# Reshaping a minibinder against a Streptomyces acyl carrier protein

The target was an acyl carrier protein from Streptomyces, a small protein of the kind that carries growing fatty acid or polyketide chains between enzymes. Its binding site was a mostly helical patch of hydrophobic side chains, bordered by many acidic ones.

Target sequence: MNGTSETYDRLVDLLVDRFEVDRAEIAPDTRFEDLDMDSLFLVELLLVIQSEFKADIGEDAATPGDTVAAVAALIEGRRPLTSPGAGAAAATGDRA

The starting minibinder, 85 residues long: SMQEQKDLMEELLRKLLKASPEEQAKYSSFLNWWMDKMKKLIKVKRRYKKEGSPEDKKEVERLEKILFEDPEVRRIIEKHIKELN

Co-folded model of the target and the binder:
């Protein structure tokens, strides 16, 4: 990426501000398990992400082995909730 | 067990991910409480990993019991799962 994406930067801010993660420990290749996030905490994070980014995270939920950059890319593919292939239409059957 | 309660809470959160914002709002008091405790737990776990203080270890154990071993919390989680179907 051209340094970091806007979505990645916002995700880092969210991790720092809402979840009190040390910014110094976050890089694009950092995995959520490296931040001591298990699957439960990650799902909690995805719920916050869905609200903050208006992204339908549903069935494509990440795992603790995913990197911060991978989740940022997931968000990019799922927003806004009303967009073709990613938004509220996905929640109402946009998978076709 | 602690793992069973973790699995139940994960199920609840996944159902909430699929729910409308209006439906999610019905659970905001419990979710805010849960998220506050989880944030504290992760912070203390990370500090314990780095510093090894006995106080932090006891706080991790306390928070884990509240979140993952308290029968009242489990009952609330199960109730909410049933309500969301």
């Amino acid at each position: 990426m051209n340094g970091t994406s806007e979505t990645y930067d916002r995700l880092v801010d969210l991790l720092v501000d809402r979840f009190e993660v040390d910014r110094a420990e976050i890089a694009p290749d950092t995995r959520f398990e490296d931040l001591d996030m298990d699957s439960l905490f990650l799902v909690e994070l995805l719920l916050v992400i869905q609200s903050e980014f208006k992204a339908d995270i549903g069935e494509d939920a990440a795992t603790p082995g995913d990197t911060v950059a991978a989740v940022a890319a997931l968000i990019e593919g799922r927003r806004p909730l009303t967009s073709p292939g990613a938004g509220a239409a996905a929640a109402t059957g946009d998978r076709a | 067990s602690m793992q069973e309660q973790k699995d139940l809470m994960e199920e609840l959160l996944r159902k909430l991910l699929k729910a409308s914002p209006e439906e999610q709002a019905k659970y905001s008091s419990f979710l805010n409480w849960w998220m506050d405790k989880m944030k504290k737990l992760i912070k203390v776990k990370r500090r314990y990993k780095k510093e090894g203080s006995p106080e932090d270890k006891k706080e991790v154990e306390r928070l884990e019991k509240i979140l993952f071993e308290d029968p009242e919390v489990r009952r609330i989680i199960e109730k909410h799962i049933k309500e969301l179907n």

The binder's first helix lay along target L40, V43 and L47. Its second covered target F19 and F41 and set positive charges against target E20, E25 and D36. Everything said here about structures and binding comes from computed predictions, with nothing measured. Each round modified the incumbent, the best design so far, and was judged against it.

## Round 1: Position 10

Changing E to L at position 10, in the first helix, left predicted binding about the same. The glutamate had hydrogen-bonded to target S39, whereas leucine rested against target L40 and V43. The trade of polar for hydrophobic contact appeared even, and glutamate stayed.

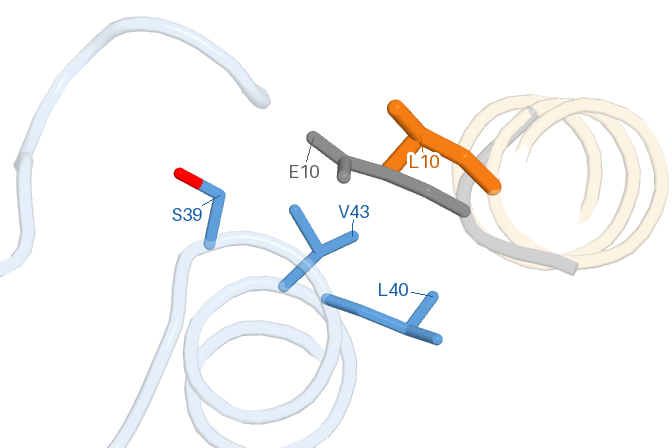
E to L at position 10, with the old side chain in gray, the new one in orange, and target S39, L40 and V43 in blue. These views use one predicted model apiece and draw its polar contacts as dashes; the text goes by what most predictions agree on, which may be fewer bonds.

## Round 2: Position 13

L to K at position 13 was predicted to weaken binding. Leucine had sat against target V43 and E44. Lysine also reached target L40 and L47 and formed a salt bridge with E44, but burying a charge among hydrophobic residues probably cost more than it returned. Leucine was retained.

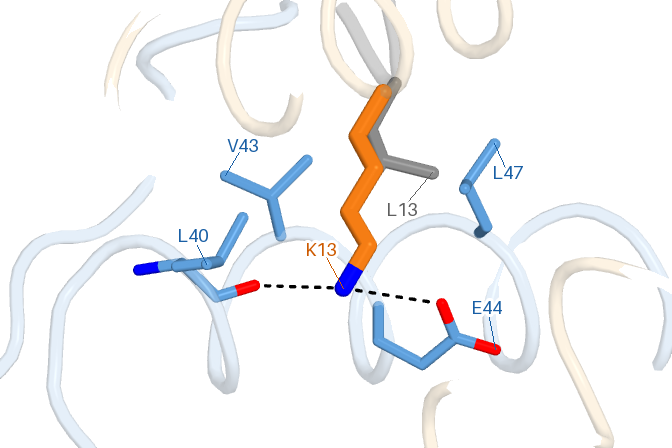
L to K at position 13, with target L40, V43, E44 and L47.

## Round 3: Position 46

R to H at position 46, in the second helix, was predicted to strengthen binding and entered the incumbent. Arginine's salt bridges to target E25 and D36 gave way to hydrogen bonds with the same pair, and binder W34 gained a hydrogen bond to target E44. The compact ring may have fitted this acidic corner better than a long, flexible chain.

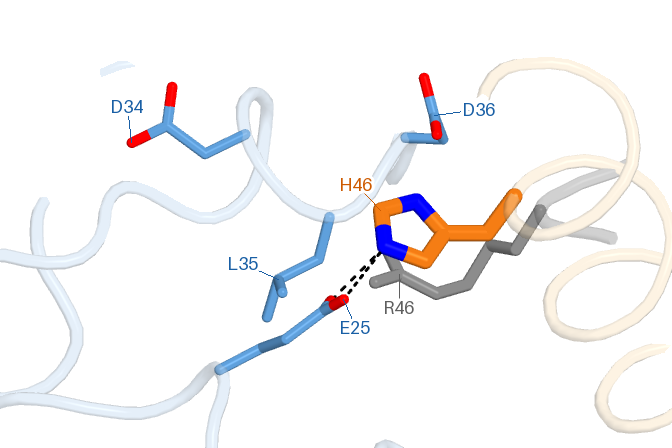
R to H at position 46, with target E25, D34, L35 and D36.

## Round 4: Position 18

K to V at position 18 made little difference to predicted binding, so lysine stayed. Its salt bridge to target E59 vanished and valine found no lasting partner, suggesting that this first-helix charge pair contributed little.

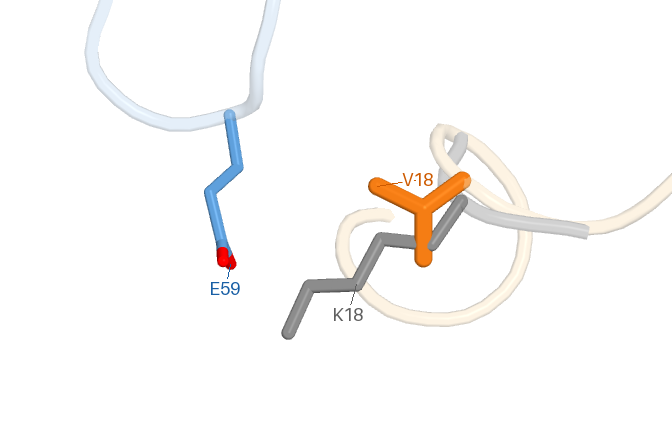
K to V at position 18, with target E59.

## Round 5: Positions 16 and 43

Together, L to M at position 16 and K to M at position 43 were predicted to weaken binding, and both were dropped. Binder M16 still met target L47, but M43 only grazed target E20, where lysine had formed a salt bridge. Binder H46 also lost hold of target E25. Those polar losses offered a plausible cause, though neither change was tested alone.

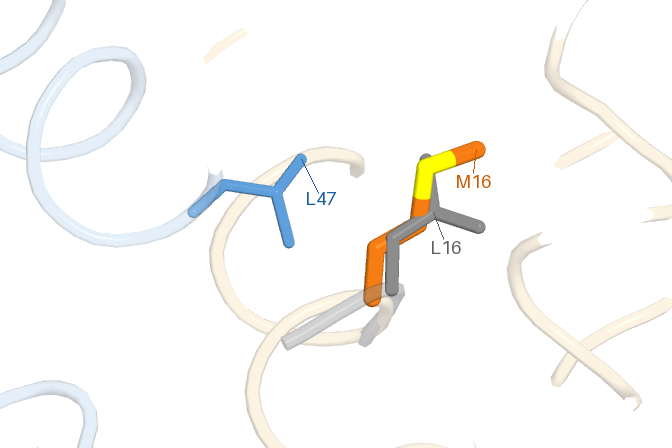
L to M at position 16, with target L47.

## Round 6: Positions 9 and 14

M to E at position 9 with R to H at position 14 was predicted to weaken binding. The glutamate put a charge against hydrophobic target L40, where methionine had been. Histidine kept contact with target V43 and E59 but lacked arginine's salt bridges to E59 and D60. Either could have hurt on so acidic a target, and neither was kept.

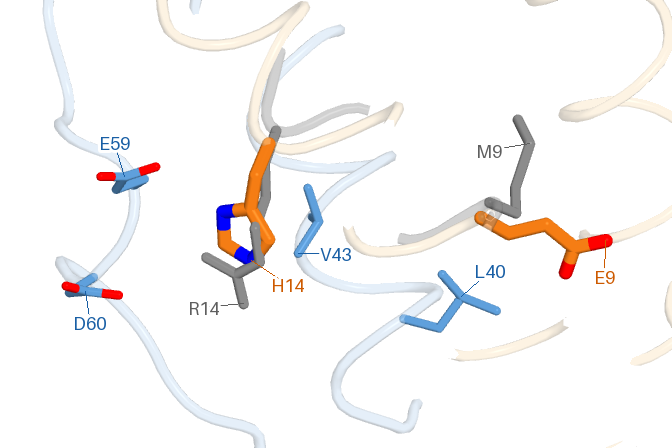
R to H at position 14 and M to E at position 9, with target L40, V43, E59 and D60.

## Round 7: Positions 13 and 68

Pairing L to Y at position 13 with F to V at position 68 was predicted to weaken binding, so the incumbent stood. Tyrosine reached further than leucine and hydrogen-bonded to target E44, while binder W34 and M38 lost their contacts there. In the third helix, valine gave up phenylalanine's contact with target L40. Crowding at one position or a gap at the other might explain the result.

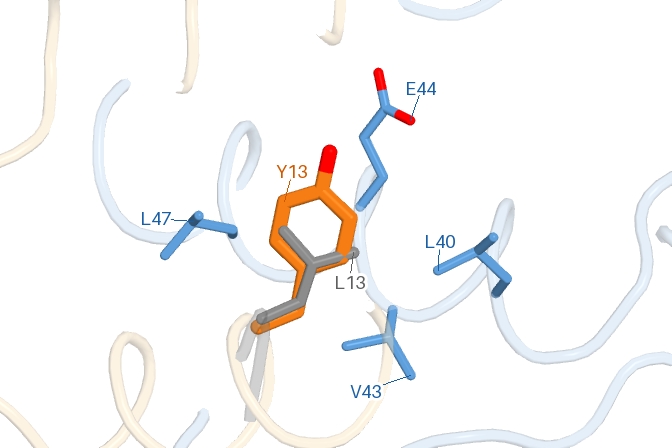
L to Y at position 13, with target L40, V43, E44 and L47.

## Round 8: Positions 14 and 42

R to K at position 14 and I to R at position 42 were predicted to strengthen binding, and both were carried forward. Binder K14 stayed against target V43 and E59 without the earlier salt bridges. Where isoleucine had touched only target F41, binder R42 added target F19 and E20 and a salt bridge to E44. Arginine's long stem and charged tip plausibly suited this mixed surface, but the credit could not be divided between the changes.

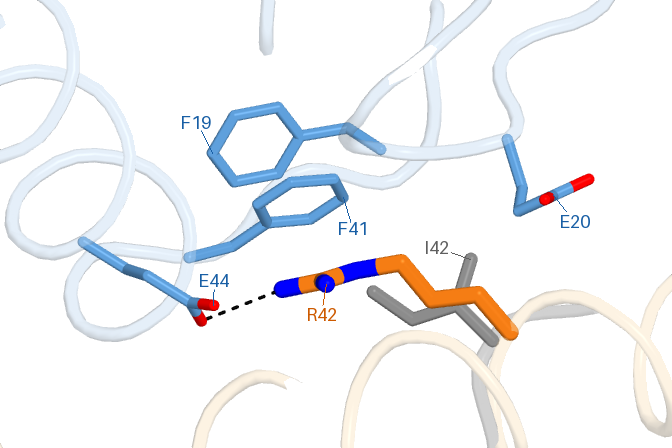
I to R at position 42, with the old binder laid onto the new pose beside target F19, E20, F41 and E44.

## Round 9: Position 10

E to K at position 10 was predicted to leave binding essentially unchanged and was not adopted. Lysine preserved the hydrogen bond to target S39 and the contact with L40, and added target V43. The sign of the charge seemed unimportant here.

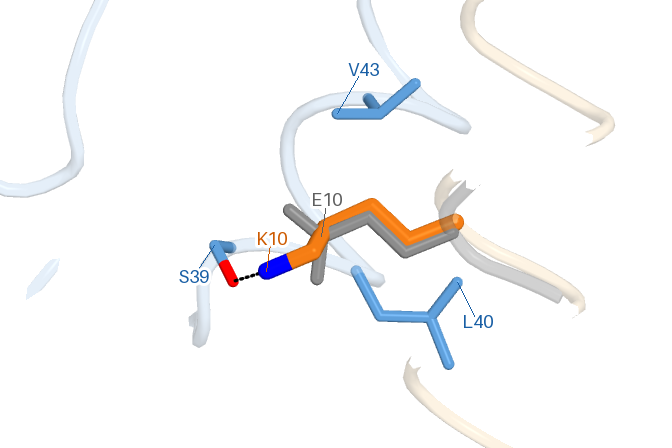
E to K at position 10, with target S39, L40 and V43.

## Round 10: Position 42

With R to V at position 42, predicted binding held about level. Valine touched only target F41, giving up arginine's other partners, while binder K14 gained a salt bridge to target D60. Either such adjustments compensated or arginine mattered less than its contacts implied. It remained in the incumbent.

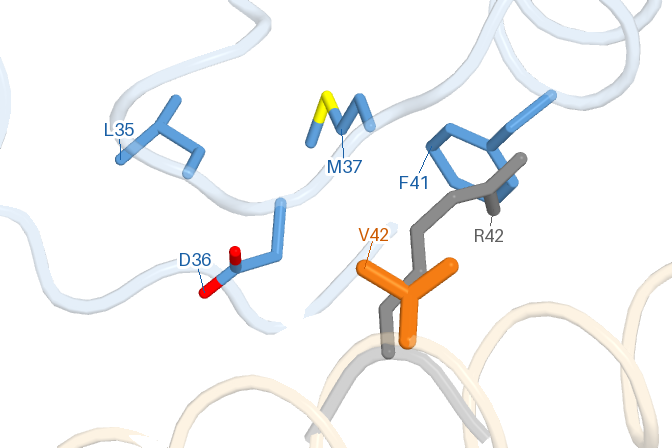
R to V at position 42, with the old binder laid onto the new pose beside target L35, D36, M37 and F41.

## Round 11: Positions 10 and 39

E to D at position 10 plus K to E at position 39 was predicted to weaken binding, and the pair was discarded. Aspartate maintained the contacts with target S39 and L40. Binder E39, however, lost lysine's salt bridge to target E20 and hydrogen bond to the D17 backbone, and merely brushed target R18. An acid facing this acidic stretch seemed the likelier culprit.

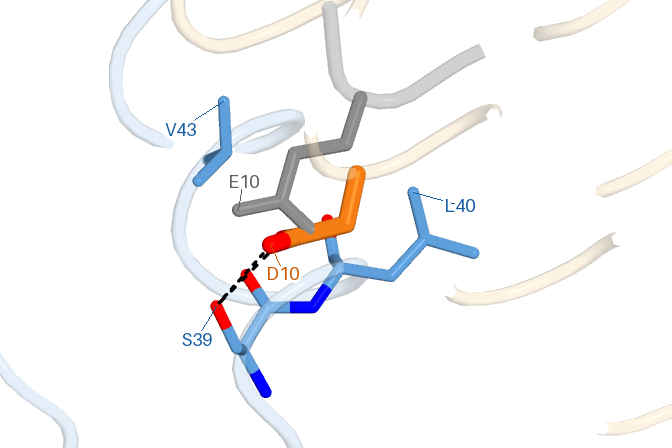
E to D at position 10, with target S39, L40 and V43.

## Round 12: Position 16

L to I at position 16 had no clear effect on predicted binding. Isoleucine settled against target L47, which leucine by then hardly reached. Exchanging such similar hydrophobic side chains apparently mattered little, and leucine stayed.

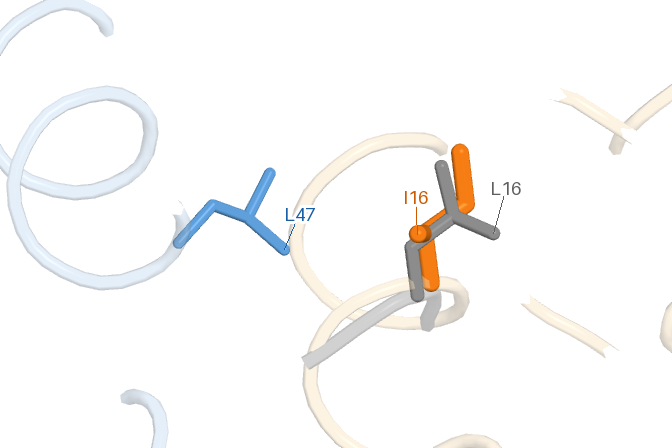
L to I at position 16, with target L47.

## Round 13: Positions 17 and 42

L to H at position 17 and R to L at position 42 were predicted to weaken binding sharply, and neither survived. Histidine placed a polar ring against target L46 and L47, where leucine had nestled. Binder L42 touched target D36 and F41 but lost the salt bridge to E44, and binder E10 lost its contacts. Since valine had been tolerated at position 42, suspicion fell on histidine, although it was never tested alone.

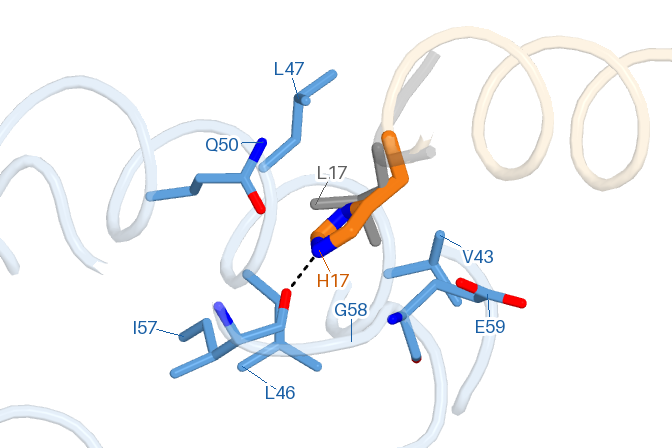
L to H at position 17, with target L46, L47, Q50 and E59 among the residues shown.

## Round 14: Position 39

K to V at position 39 was predicted to strengthen binding, giving a new incumbent. Valine surrendered the salt bridge to target E20 and lay against F19 and E20 instead. Nearby, binder M35 gained contact with target F19, and binder M38 with target L40. A small hydrophobic side chain probably let the second helix seat more snugly.

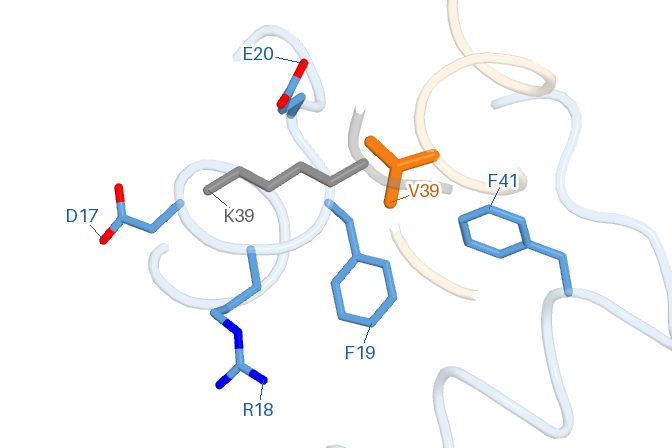
K to V at position 39, with target D17, R18, F19, E20 and F41.

## Round 15: Positions 6 and 35

K to H at position 6 with M to F at position 35 left predicted binding much as it was. Histidine hydrogen-bonded to target D38 and leaned on L40, which lysine had only skimmed. Phenylalanine kept methionine's neighbors, target R18, F19 and E44, and added V48. The extra contacts brought no evident benefit, and neither change was kept.

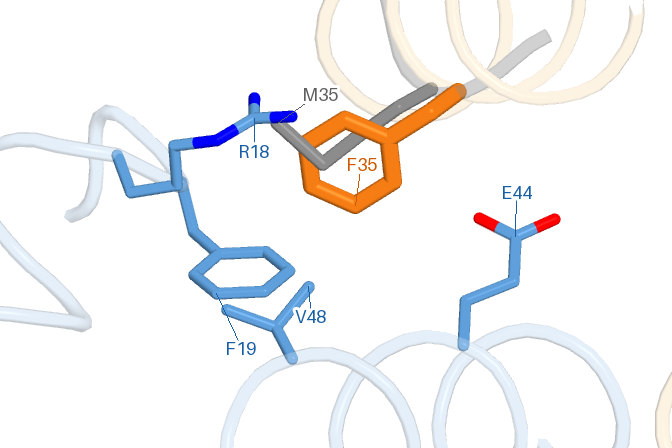
M to F at position 35, with target R18, F19, E44 and V48.

## Round 16: Positions 38 and 39

M to E at position 38 and V to W at position 39 were predicted to weaken binding greatly and were rejected. Methionine had covered target L40 and F41, whereas glutamate lost L40 and sat near the like charge of target E44. Tryptophan met target R18 and E20 but lost valine's contact with F19. Repulsion and excess bulk may both have contributed.

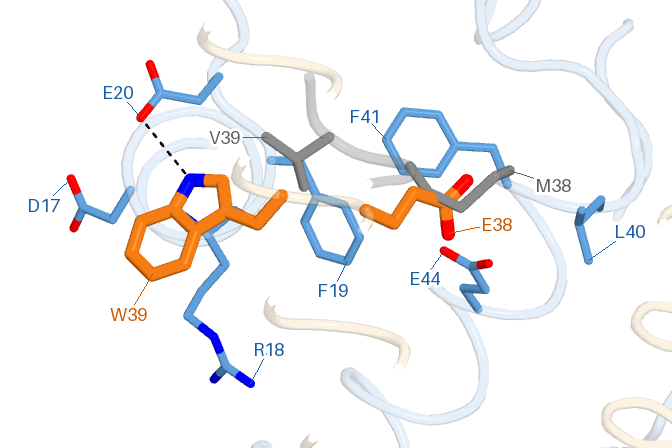
V to W at position 39 and M to E at position 38, with target residues including R18, F19, E20, L40, F41 and E44.

## Round 17: Position 31

L to F at position 31 was predicted neither to strengthen nor to weaken binding appreciably. The ring reached target L47 and V48 from a second-helix position that had scarcely made contact. Binder M35 lost a backbone hydrogen bond with target E44, perhaps offsetting the gain. Leucine remained.

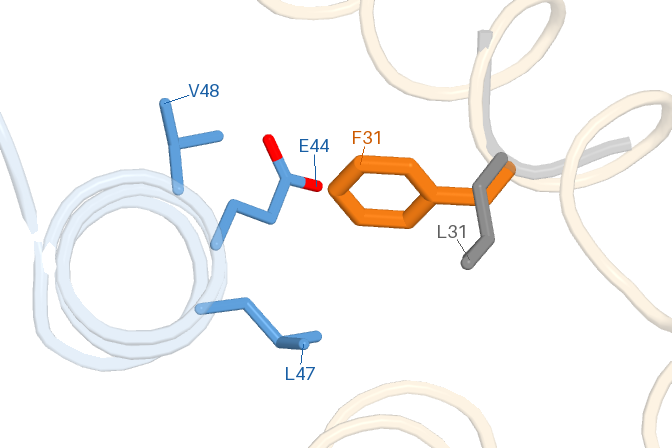
L to F at position 31, with target E44, L47 and V48.

## Round 18: Position 49

After K to Y at position 49, predicted binding was about the same, and lysine stayed. Tyrosine still lay against target D36 without the salt bridge, so this charge pair late in the second helix looked dispensable.

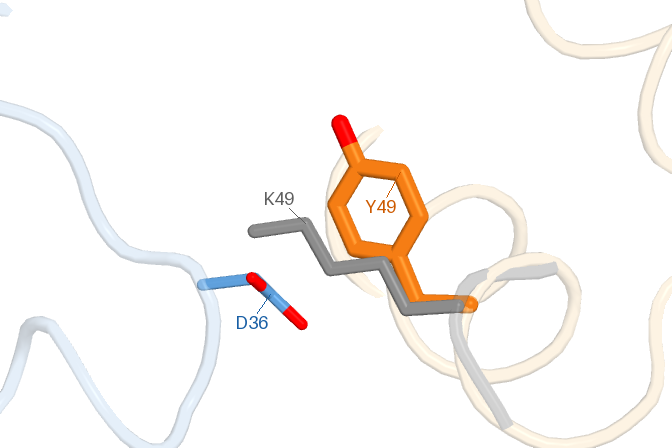
K to Y at position 49, with target D36.

## Round 19: Position 17

L to M at position 17 produced no real shift in predicted binding and was not adopted. Like leucine, methionine touched target L46, L47 and E59, and the backbone hydrogen bond with target Q50 persisted. Another flexible hydrophobic side chain apparently served equally well.

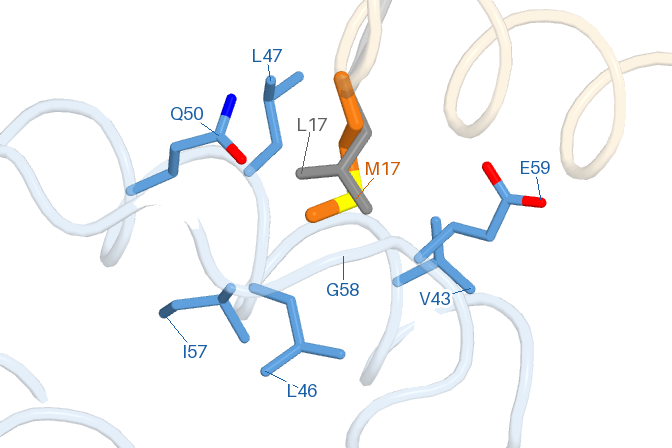
L to M at position 17, with target residues including L46, L47, Q50, G58 and E59.

## The best design

The best design came from round 14 and was predicted to bind far more strongly than the start, with a confidently modelled interface. It carried R to K at position 14, K to V at position 39, I to R at position 42 and R to H at position 46.

Its sequence: SMQEQKDLMEELLKKLLKASPEEQAKYSSFLNWWMDKMVKLRKVKHRYKKEGSPEDKKEVERLEKILFEDPEVRRIIEKHIKELN

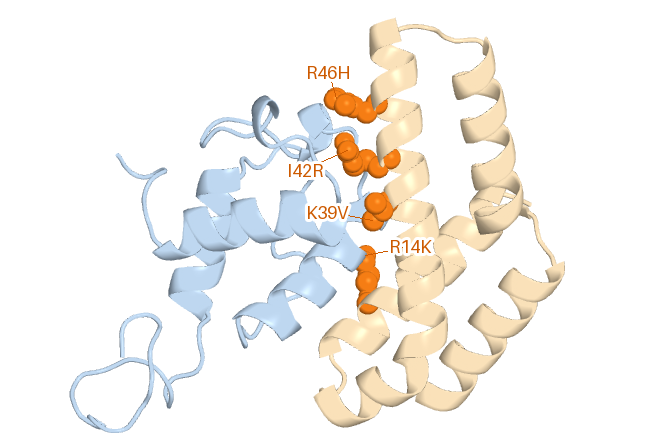
The whole final complex, with the target in pale blue, the binder in pale orange and the side chains that differ from the start as orange spheres.

## What this target wants

The predictions favored a hydrophobic center built from two helices. Binder M9, L13 and L17 covered target L40, V43, L46 and L47, with methionine also acceptable at position 17. Binder M35, M38 and V39 covered target F19, L40 and F41, helped by binder F68 from the third helix. At position 39, a small hydrophobic residue outperformed a salt bridge.

At the acidic rim, the predictions favored histidine at binder position 46, hydrogen-bonded to target E25 and D36. Binder K14 and R42 helped as a pair, although valine could stand in at 42, and binder K43 was probably worth keeping opposite target E20. Binder positions 10, 18 and 49 tolerated losing their charges.

The models disfavored lysine at binder position 13. On the less certain evidence of paired changes, they also argued against acids at binder positions 9, 38 and 39, histidine at 17, and bulky rings at 13 and 39. Extra contacts alone were a poor guide, and matching each side chain's size and polarity to its patch of the target appeared to matter more.